The binder covers a patch of a polyketide cyclase from Nocardiopsaceae that is made up of one face of a helix, an adjoining strand and several nearby loops. This surface mixes hydrophobic side chains with both acidic and basic ones.

Target sequence, which may be one domain of the protein: MRLTRRTGLPEGLRSRISLQRGERVLAVTGGGADAALVATDRALHLPDGHAVPWEHIDRARWTEEGLTFTEEGHGRRVFGVEDPGRLAEVVYERVTATIVVSRHVPLEGGGEDGEGFRLVARRPPGGTDVSWQVHVDEGVDPQDPRVAALAGPELAALRAQMGV

Starting sequence of the 81-residue minibinder: MKLFRYLVKDREKGEHSFGVVEARSFNEALERVKRRYPGASVYPAKEEDPEGLALIRRFPRELSEEALRALDAYVERARRR

Folding the sequences together gives this model.
């Protein structure tokens, strides 16, 4: 194995993904261009060329099926990963690095870590802006009226505590 | 409050997950993640602890018994700080 050689893209893959200026490839799965995942400093590029920003990935895990995660706006994604290699480290590091606040809010009053939701602040790689997301716990209906009722006041309190 | 990155290994399901939790201390972070993933092995690391972060970063790639022992030893030391 040549450690100083390029971590280049599989044949044909470079033409199928769109890298932004300055975007750097960090890991590539094995296999052909039609099945490869390309992790960069900014996003996870899917085999069809769709780029998922790291701050849009939640609930990522490694299972017998491969890489599973929830993409904001698209729902659950599952990709078979033939040879995860360095990709596993990059996914872990990049997703967690986007999280700058994570506050759990229980739906029932008084409960310390009761079932509820998380208010999560994400910062894109290389950016300064923070966006807020609501991630419900497993088993909680995202349409539960208590989620909307509690999220607004809790977000306002968090923003006041942070001076924003 | 402080941020802790974490790794969770669920041997029964053959899965591992990762994320971030907010807590006042290492022990609180450990307890919060354990409640969320009962029965699983839990490995939190404070964001400003390079030893812990390096260990849990490597876990998804290295599943050896030696790596697991290193993670367990790190957690025991961190609980005592």
């Amino acid at each position: 194995m040549r450690l100083t050689r390029r971590t280049g893209l599989p044949e044909g893959l470079r033409s199928r993904i769109s890298l932004q200026r300055g975007e750097r490839v960090l890991a590539v799965t094995g296999g052909g261009a039609d099945a490869a995942l390309v992790a960069t400093d900014r996003a996870l590029h899917l085999p069809d060329g769709h780029a998922v920003p790291w701050e849009h990935i939640d609930r990522a895990r490694w299972t017998e099926e491969g890489l599973t995660f929830t993409e904001e706006g698209h729902g659950r994604r599952v990709f078979g990963v033939e040879d995860p290699g360095r990709l596993a480290e990059v996914v872990y590091e990049r997703v967690t690095a986007t999280i700058v606040v994570s506050r759990h809010v229980p739906l029932e009053g008084g409960g310390e870590d009761g079932e509820g939701f998380r208010l999560v602040a994400r910062r894109p790689p290389g950016g300064t802006d923070v966006s807020w997301q609501v991630h419900v716990d497993e088993g909680v209906d995202p349409q539960d009226p208590r989620v909307a009722a509690l999220a607004g006041p809790e977000l306002a309190a968090l923003r006041a505590q942070m001076g924003v | 409050m402080k941020l802790f990155r974490y790794l969770v290994k669920d041997r029964e399901k053959g899965e591992h997950s990762f994320g971030v939790v907010e807590a006042r201390s290492f022990n609180e972070a450990l307890e919060r993640v354990k409640r969320r993933y009962p029965g699983a092995s839990v490995y939190p690391a404070k964001e400003e602890d390079p030893e812990g972060l390096a260990l849990i970063r490597r876990f998804p790639r290295e599943l050896s018994e030696e790596a697991l022992r290193a993670l367990d030893a790190y957690v025991e030391r961190a609980r005592r700080r």

All structures and outcomes here come from computational prediction, and real binding may differ. Each round makes one substitution in the working design, the best binder found up to that point.

## Round 1: E22A

The binder's E22, on its second strand, rests against target S102 and forms a salt bridge with target R103. What happens when it is cut back to alanine?

The substitution is predicted to weaken binding greatly, and the binder no longer has a reliable placement on the target. Alanine has neither the charge nor the reach to pair with R103, so the salt bridge is probably an important anchor. E22 stays.

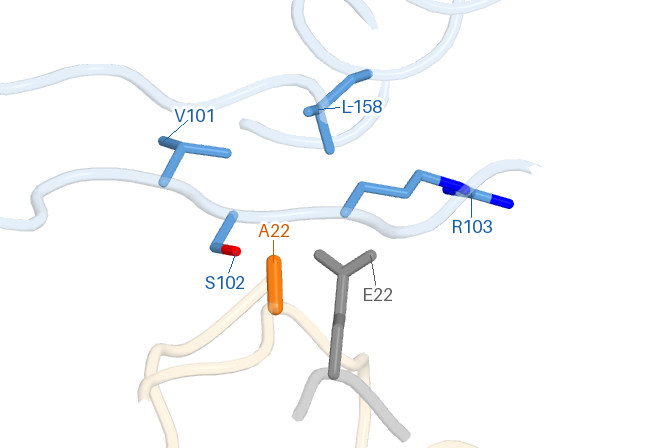
E22A near target V101, S102, R103 and L158, with the old side chain gray, the new one orange and target residues blue, as in all the close-ups. In every panel, a dashed line is a polar contact in that particular model; the description keeps to bonds found in a majority of the models.

## Round 2: R35T

In the binder's first helix, R35 lies against target D113 and makes a salt bridge with it. How does threonine fare in its place?

Binding is predicted to weaken. T35 only grazes D113, and the likely cost is the ion pair, which a short, neutral side chain cannot make. The arginine is kept.

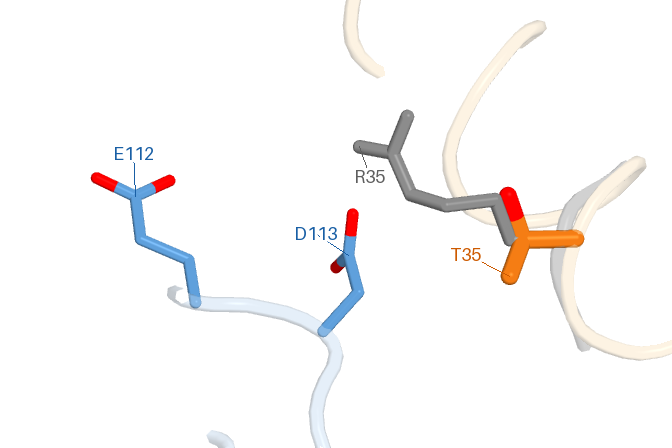
R35T with target E112 and D113.

## Round 3: R58Y

R58, in the binder's second helix, makes only glancing contact with target E89. What does a tyrosine do here?

It is predicted to weaken binding sharply, leaving no dependable model of the complex. So faint a contact does not explain so large a loss. The arginine may attract E89 from a distance or support the binder's own fold, and it stays.

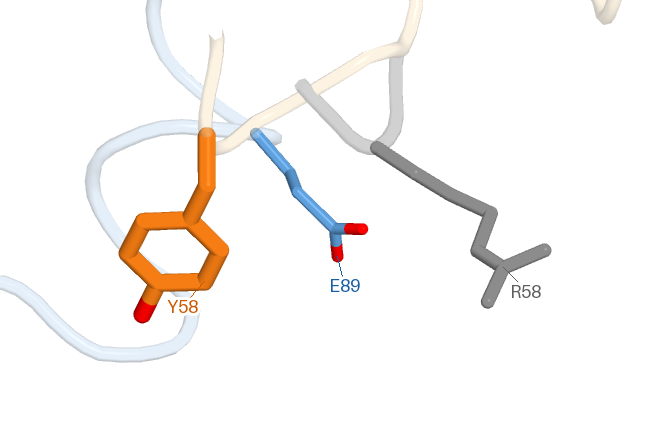
R58Y overlaid on the working design's pose, beside target E89.

## Round 4: R58V

The same arginine, at the fringe of target E89, now becomes valine. How does a small, branched side chain compare?

This too is predicted to weaken binding greatly, with no trustworthy docked arrangement. Since a large and a small replacement both fare badly, bulk alone is an unlikely cause. Both remove a positive charge, which may be what matters. R58 is retained.

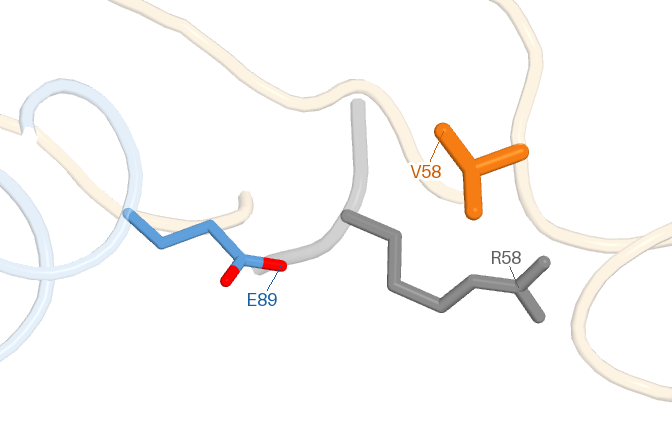
R58V overlaid on the working design's pose, beside target E89.

## Round 5: E22F

Phenylalanine offers a broad ring where the binder's E22 touches target S102 and pairs with R103. What does that exchange bring?

It brings a large predicted weakening of binding, and the binder's position becomes uncertain. Aromatic rings can stack against arginine, but here that possibility does not appear to make up for the lost negative charge. The working design keeps E22.

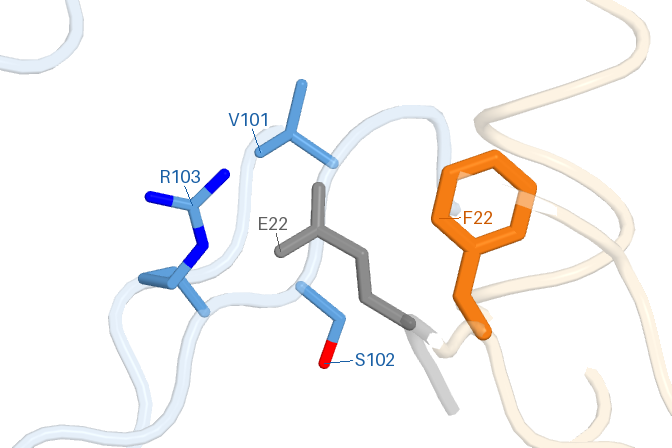
E22F overlaid on the working design's pose, with target V101, S102 and R103.

## Round 6: S17D

S17, on the binder's second strand, just brushes target A60 and R61. What is the effect of an aspartate next to this arginine?

Predicted binding is essentially unchanged. D17 settles against target R61 but forms no salt bridge with it, which suggests that placing opposite charges near each other is not enough. The substitution is not carried forward.

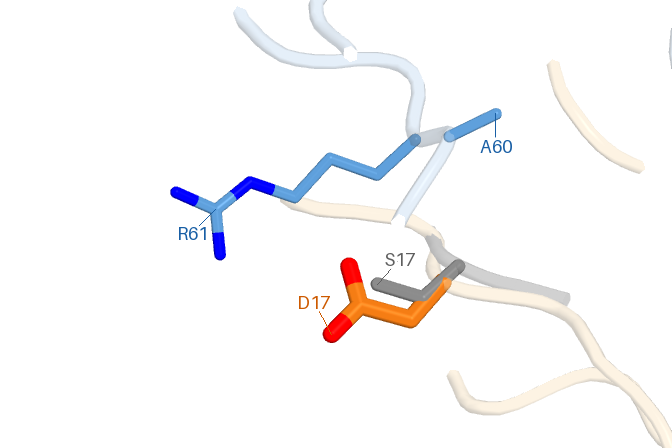
S17D with target A60 and R61.

## Round 7: L3Q

On the binder's first strand, L3 makes a hydrophobic contact with target V100. What follows from swapping it for polar glutamine?

The swap is predicted to strengthen binding. Q3 lies against target V101 and hydrogen bonds to the backbone of S102. Elsewhere, binder S17 now meets target R61, and binder V20 meets S102. The likely advantage is that glutamine's amide can engage the backbone of the target strand, which leucine's side chain cannot do. L3Q enters the working design.

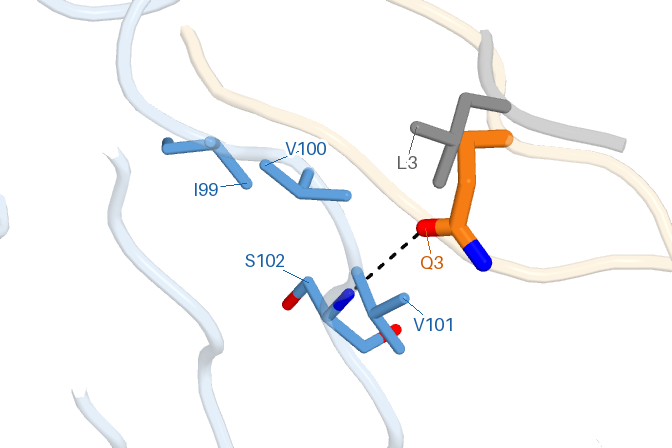
L3Q with target I99, V100, V101 and S102.

## Round 8: R57I

From the binder's second helix, R57 leans on target E93 and forms a salt bridge with it. How does isoleucine do against this part of the target helix?

A steep weakening of binding is predicted, and no convincing complex emerges. Isoleucine presents a short hydrocarbon to an acidic surface, so the lost charge pairing is the probable cause. R57 remains.

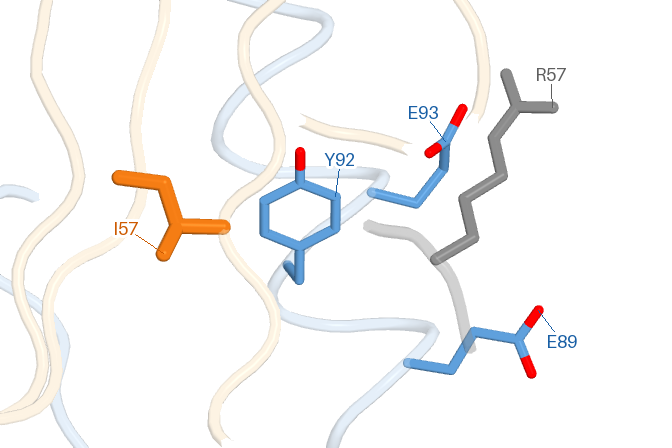
R57I overlaid on the working design's pose, with target E89, Y92 and E93.

## Round 9: F18W

F18, on the binder's second strand, nestles among target A60, V91, Y92, V95 and T96. What does the larger ring of tryptophan do in this pocket?

Tryptophan is predicted to weaken binding. It keeps A60, Y92 and T96 and reaches target W62, but loses V91 and V95. Binder R5 trades its packing on T96 for hydrogen bonds to the backbone of target T96 and I99, while binder E22 loses its backbone hydrogen bond with S102. The bigger ring seems to fit the pocket less well and to shift the strand. F18 stays.

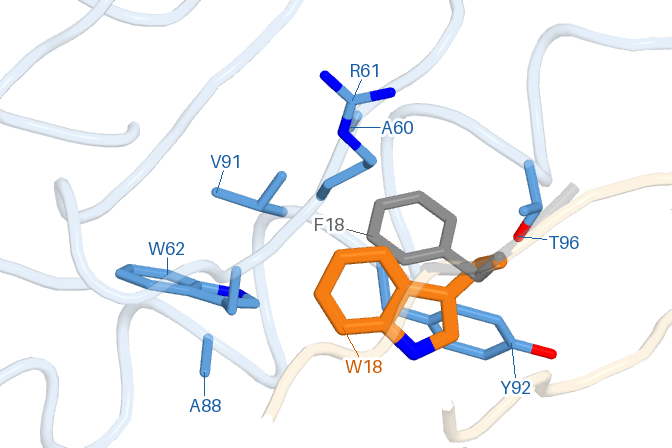
F18W among target A60, R61, W62, A88, V91, Y92 and T96.

## Round 10: L53E

L53, in the binder's second helix, has no lasting contact with the target. Does turning it into glutamate make a difference?

It does: the substitution is predicted to strengthen binding. E53 has no lasting target contact either, so the contacts offer no explanation. An indirect effect on the helix or on the binder's charge distribution is possible. L53E joins L3Q in the working design.

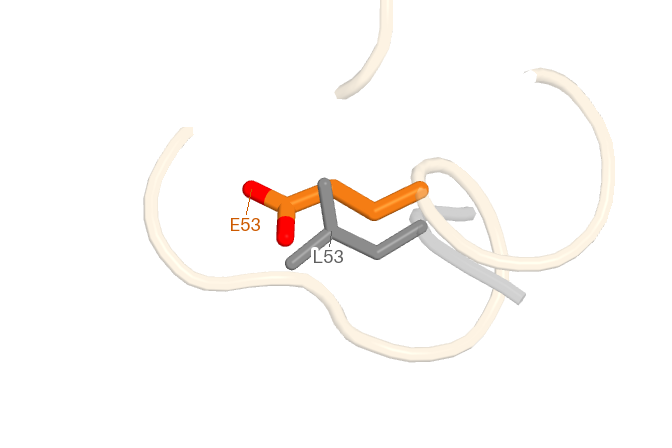
L53E, with no target residue near enough to be drawn.

## Round 11: G19H

G19 lies between F18 and V20 on the binder's second strand and scarcely meets target T96. What happens when it gains a histidine side chain?

Predicted binding weakens severely, and the binder finds no well-defined seat. Neighboring side chains on a strand point in opposite directions, so with F18 and V20 facing the target, H19 would probably point into the binder. Crowding there could distort the strand. Glycine is kept.

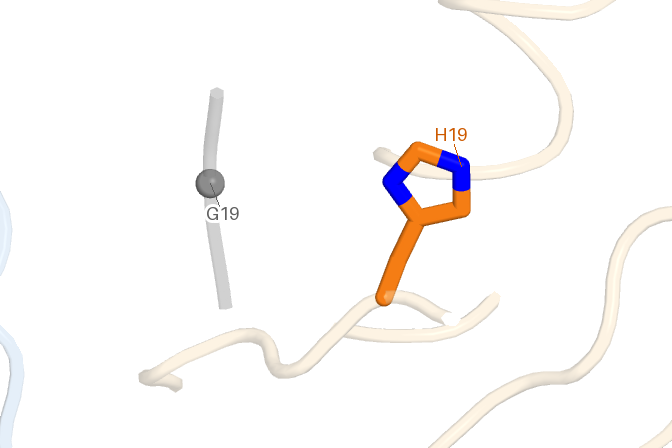
G19H overlaid on the working design's pose, with no target residue near enough to be drawn.

## Round 12: S25T

S25 sits in a binder loop without any persistent target contact. What does the extra methyl group of threonine change?

It leaves predicted binding about the same. T25 also stays clear of the target. Binder P60 loses touch with target A88, and binder R61 with target E89, apparently at little cost. The working design retains S25.

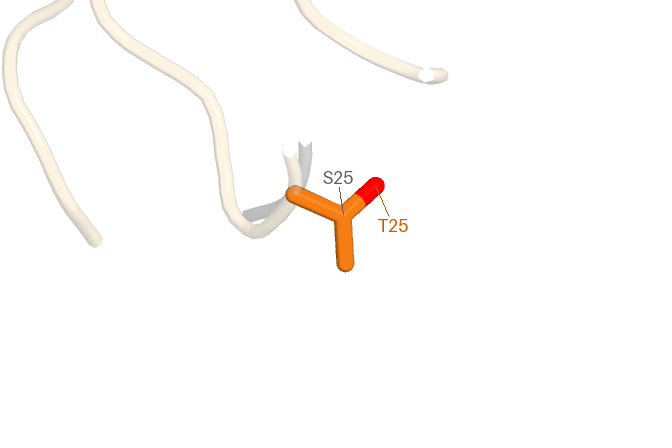
S25T, with no target residue near enough to be drawn.

## Round 13: R36D

R36, in the binder's first helix, sits close to another positive charge, target R118. What comes of reversing its charge with aspartate?

The reversal is predicted to weaken binding greatly. D36 makes no stable target contact, and the loss comes despite a new hydrogen bond from binder E53 to target Y92. The contacts leave this unexplained, although aspartate suits helices poorly and might disturb the one carrying binder R32 and R35 toward target D113. R36 stays.

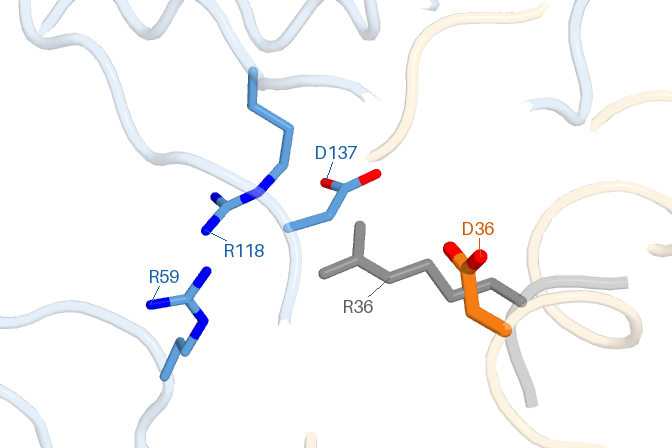
R36D with target R59, R118 and D137.

## Round 14: K9Y

K9, on the binder's first strand, makes no sustained contact with the target. How does the design respond to tyrosine there?

Tyrosine is predicted to strengthen binding, though it makes no sustained target contact itself. Binder E53 gains a hydrogen bond to target Y92, and binder R61 shifts its packing from target E89 to G85. The effect is probably indirect, perhaps through the binder's fold. The hydrogen bond is not a sufficient explanation, since it also appears with R36D. K9Y is carried forward.

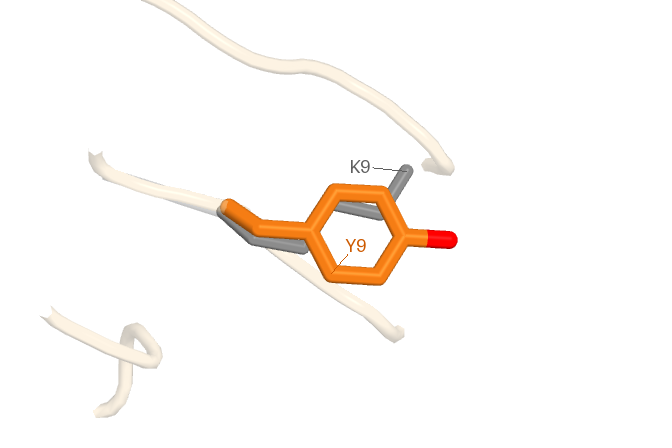
K9Y, with no target residue near enough to be drawn.

## Round 15: E22L

The binder's E22 now shares a backbone hydrogen bond with target S102, and both packs against R103 and forms a salt bridge with it. How does leucine, similar in size but uncharged, perform?

Leucine is predicted to weaken binding by a wide margin. L22 rests on target V101 instead. Binder Q3 and V20 lose their hold on S102, and binder R32 loses its salt bridge with target D113. New packing of binder R35 on D113 and a salt bridge from binder R57 to target E93 do not compensate. Together with alanine and phenylalanine, this points to glutamate's charge as what holds this end of the strand in place. E22 is kept.

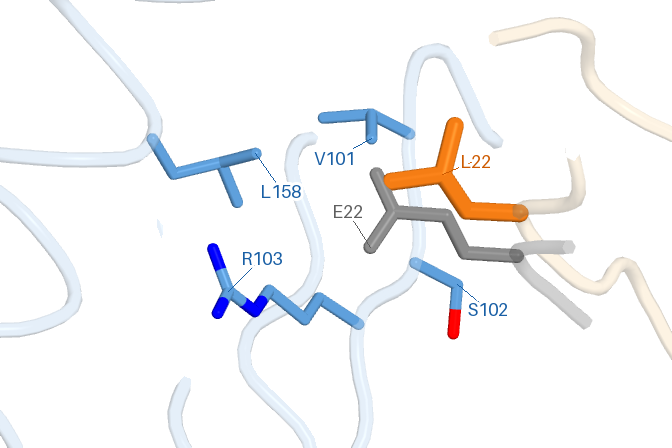
E22L with target V101, S102, R103 and L158.

## What the target wants

The best design overall is L3Q + K9Y + L53E, which has a confidently modelled interface and is predicted to bind much more strongly than the starting design.

Final sequence: MKQFRYLVYDREKGEHSFGVVEARSFNEALERVKRRYPGASVYPAKEEDPEGEALIRRFPRELSEEALRALDAYVERARRR

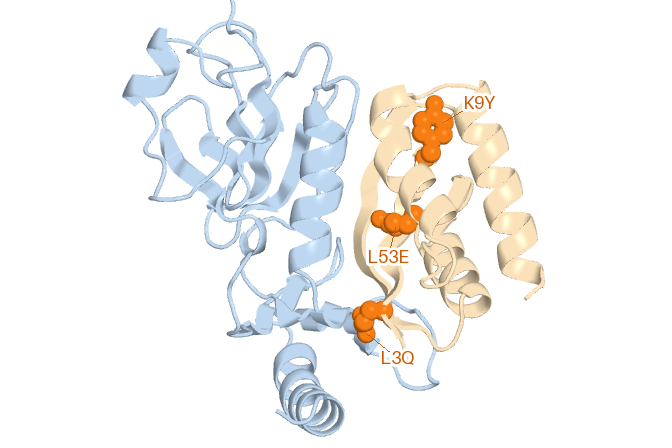
The whole final complex, with the target pale blue, the binder pale orange and the side chains that differ from the start as orange spheres.

The predictions favor a binder whose second strand is secured by backbone hydrogen bonds, from H16 to target W62 and from V20 and E22 to target S102. Along that strand, they prefer phenylalanine to tryptophan at 18 for the pocket around target V91, Y92 and V95, glycine to histidine at 19, and glutamate at 22 to pair with target R103. On the neighboring strand, glutamine at 3 can reach the backbone of S102.

Around this center, the predictions favor binder arginines facing the target's acids: R32 and R35 at D113, and R57 at E89 and E93. They also favor keeping binder R36 and R58 and adopting Y9 and E53, for reasons the contacts leave unclear. The changes they most consistently disfavor are those that trade a salt bridge for an uncharged side chain, and they warn against treating a residue as dispensable just because it has little contact with the target.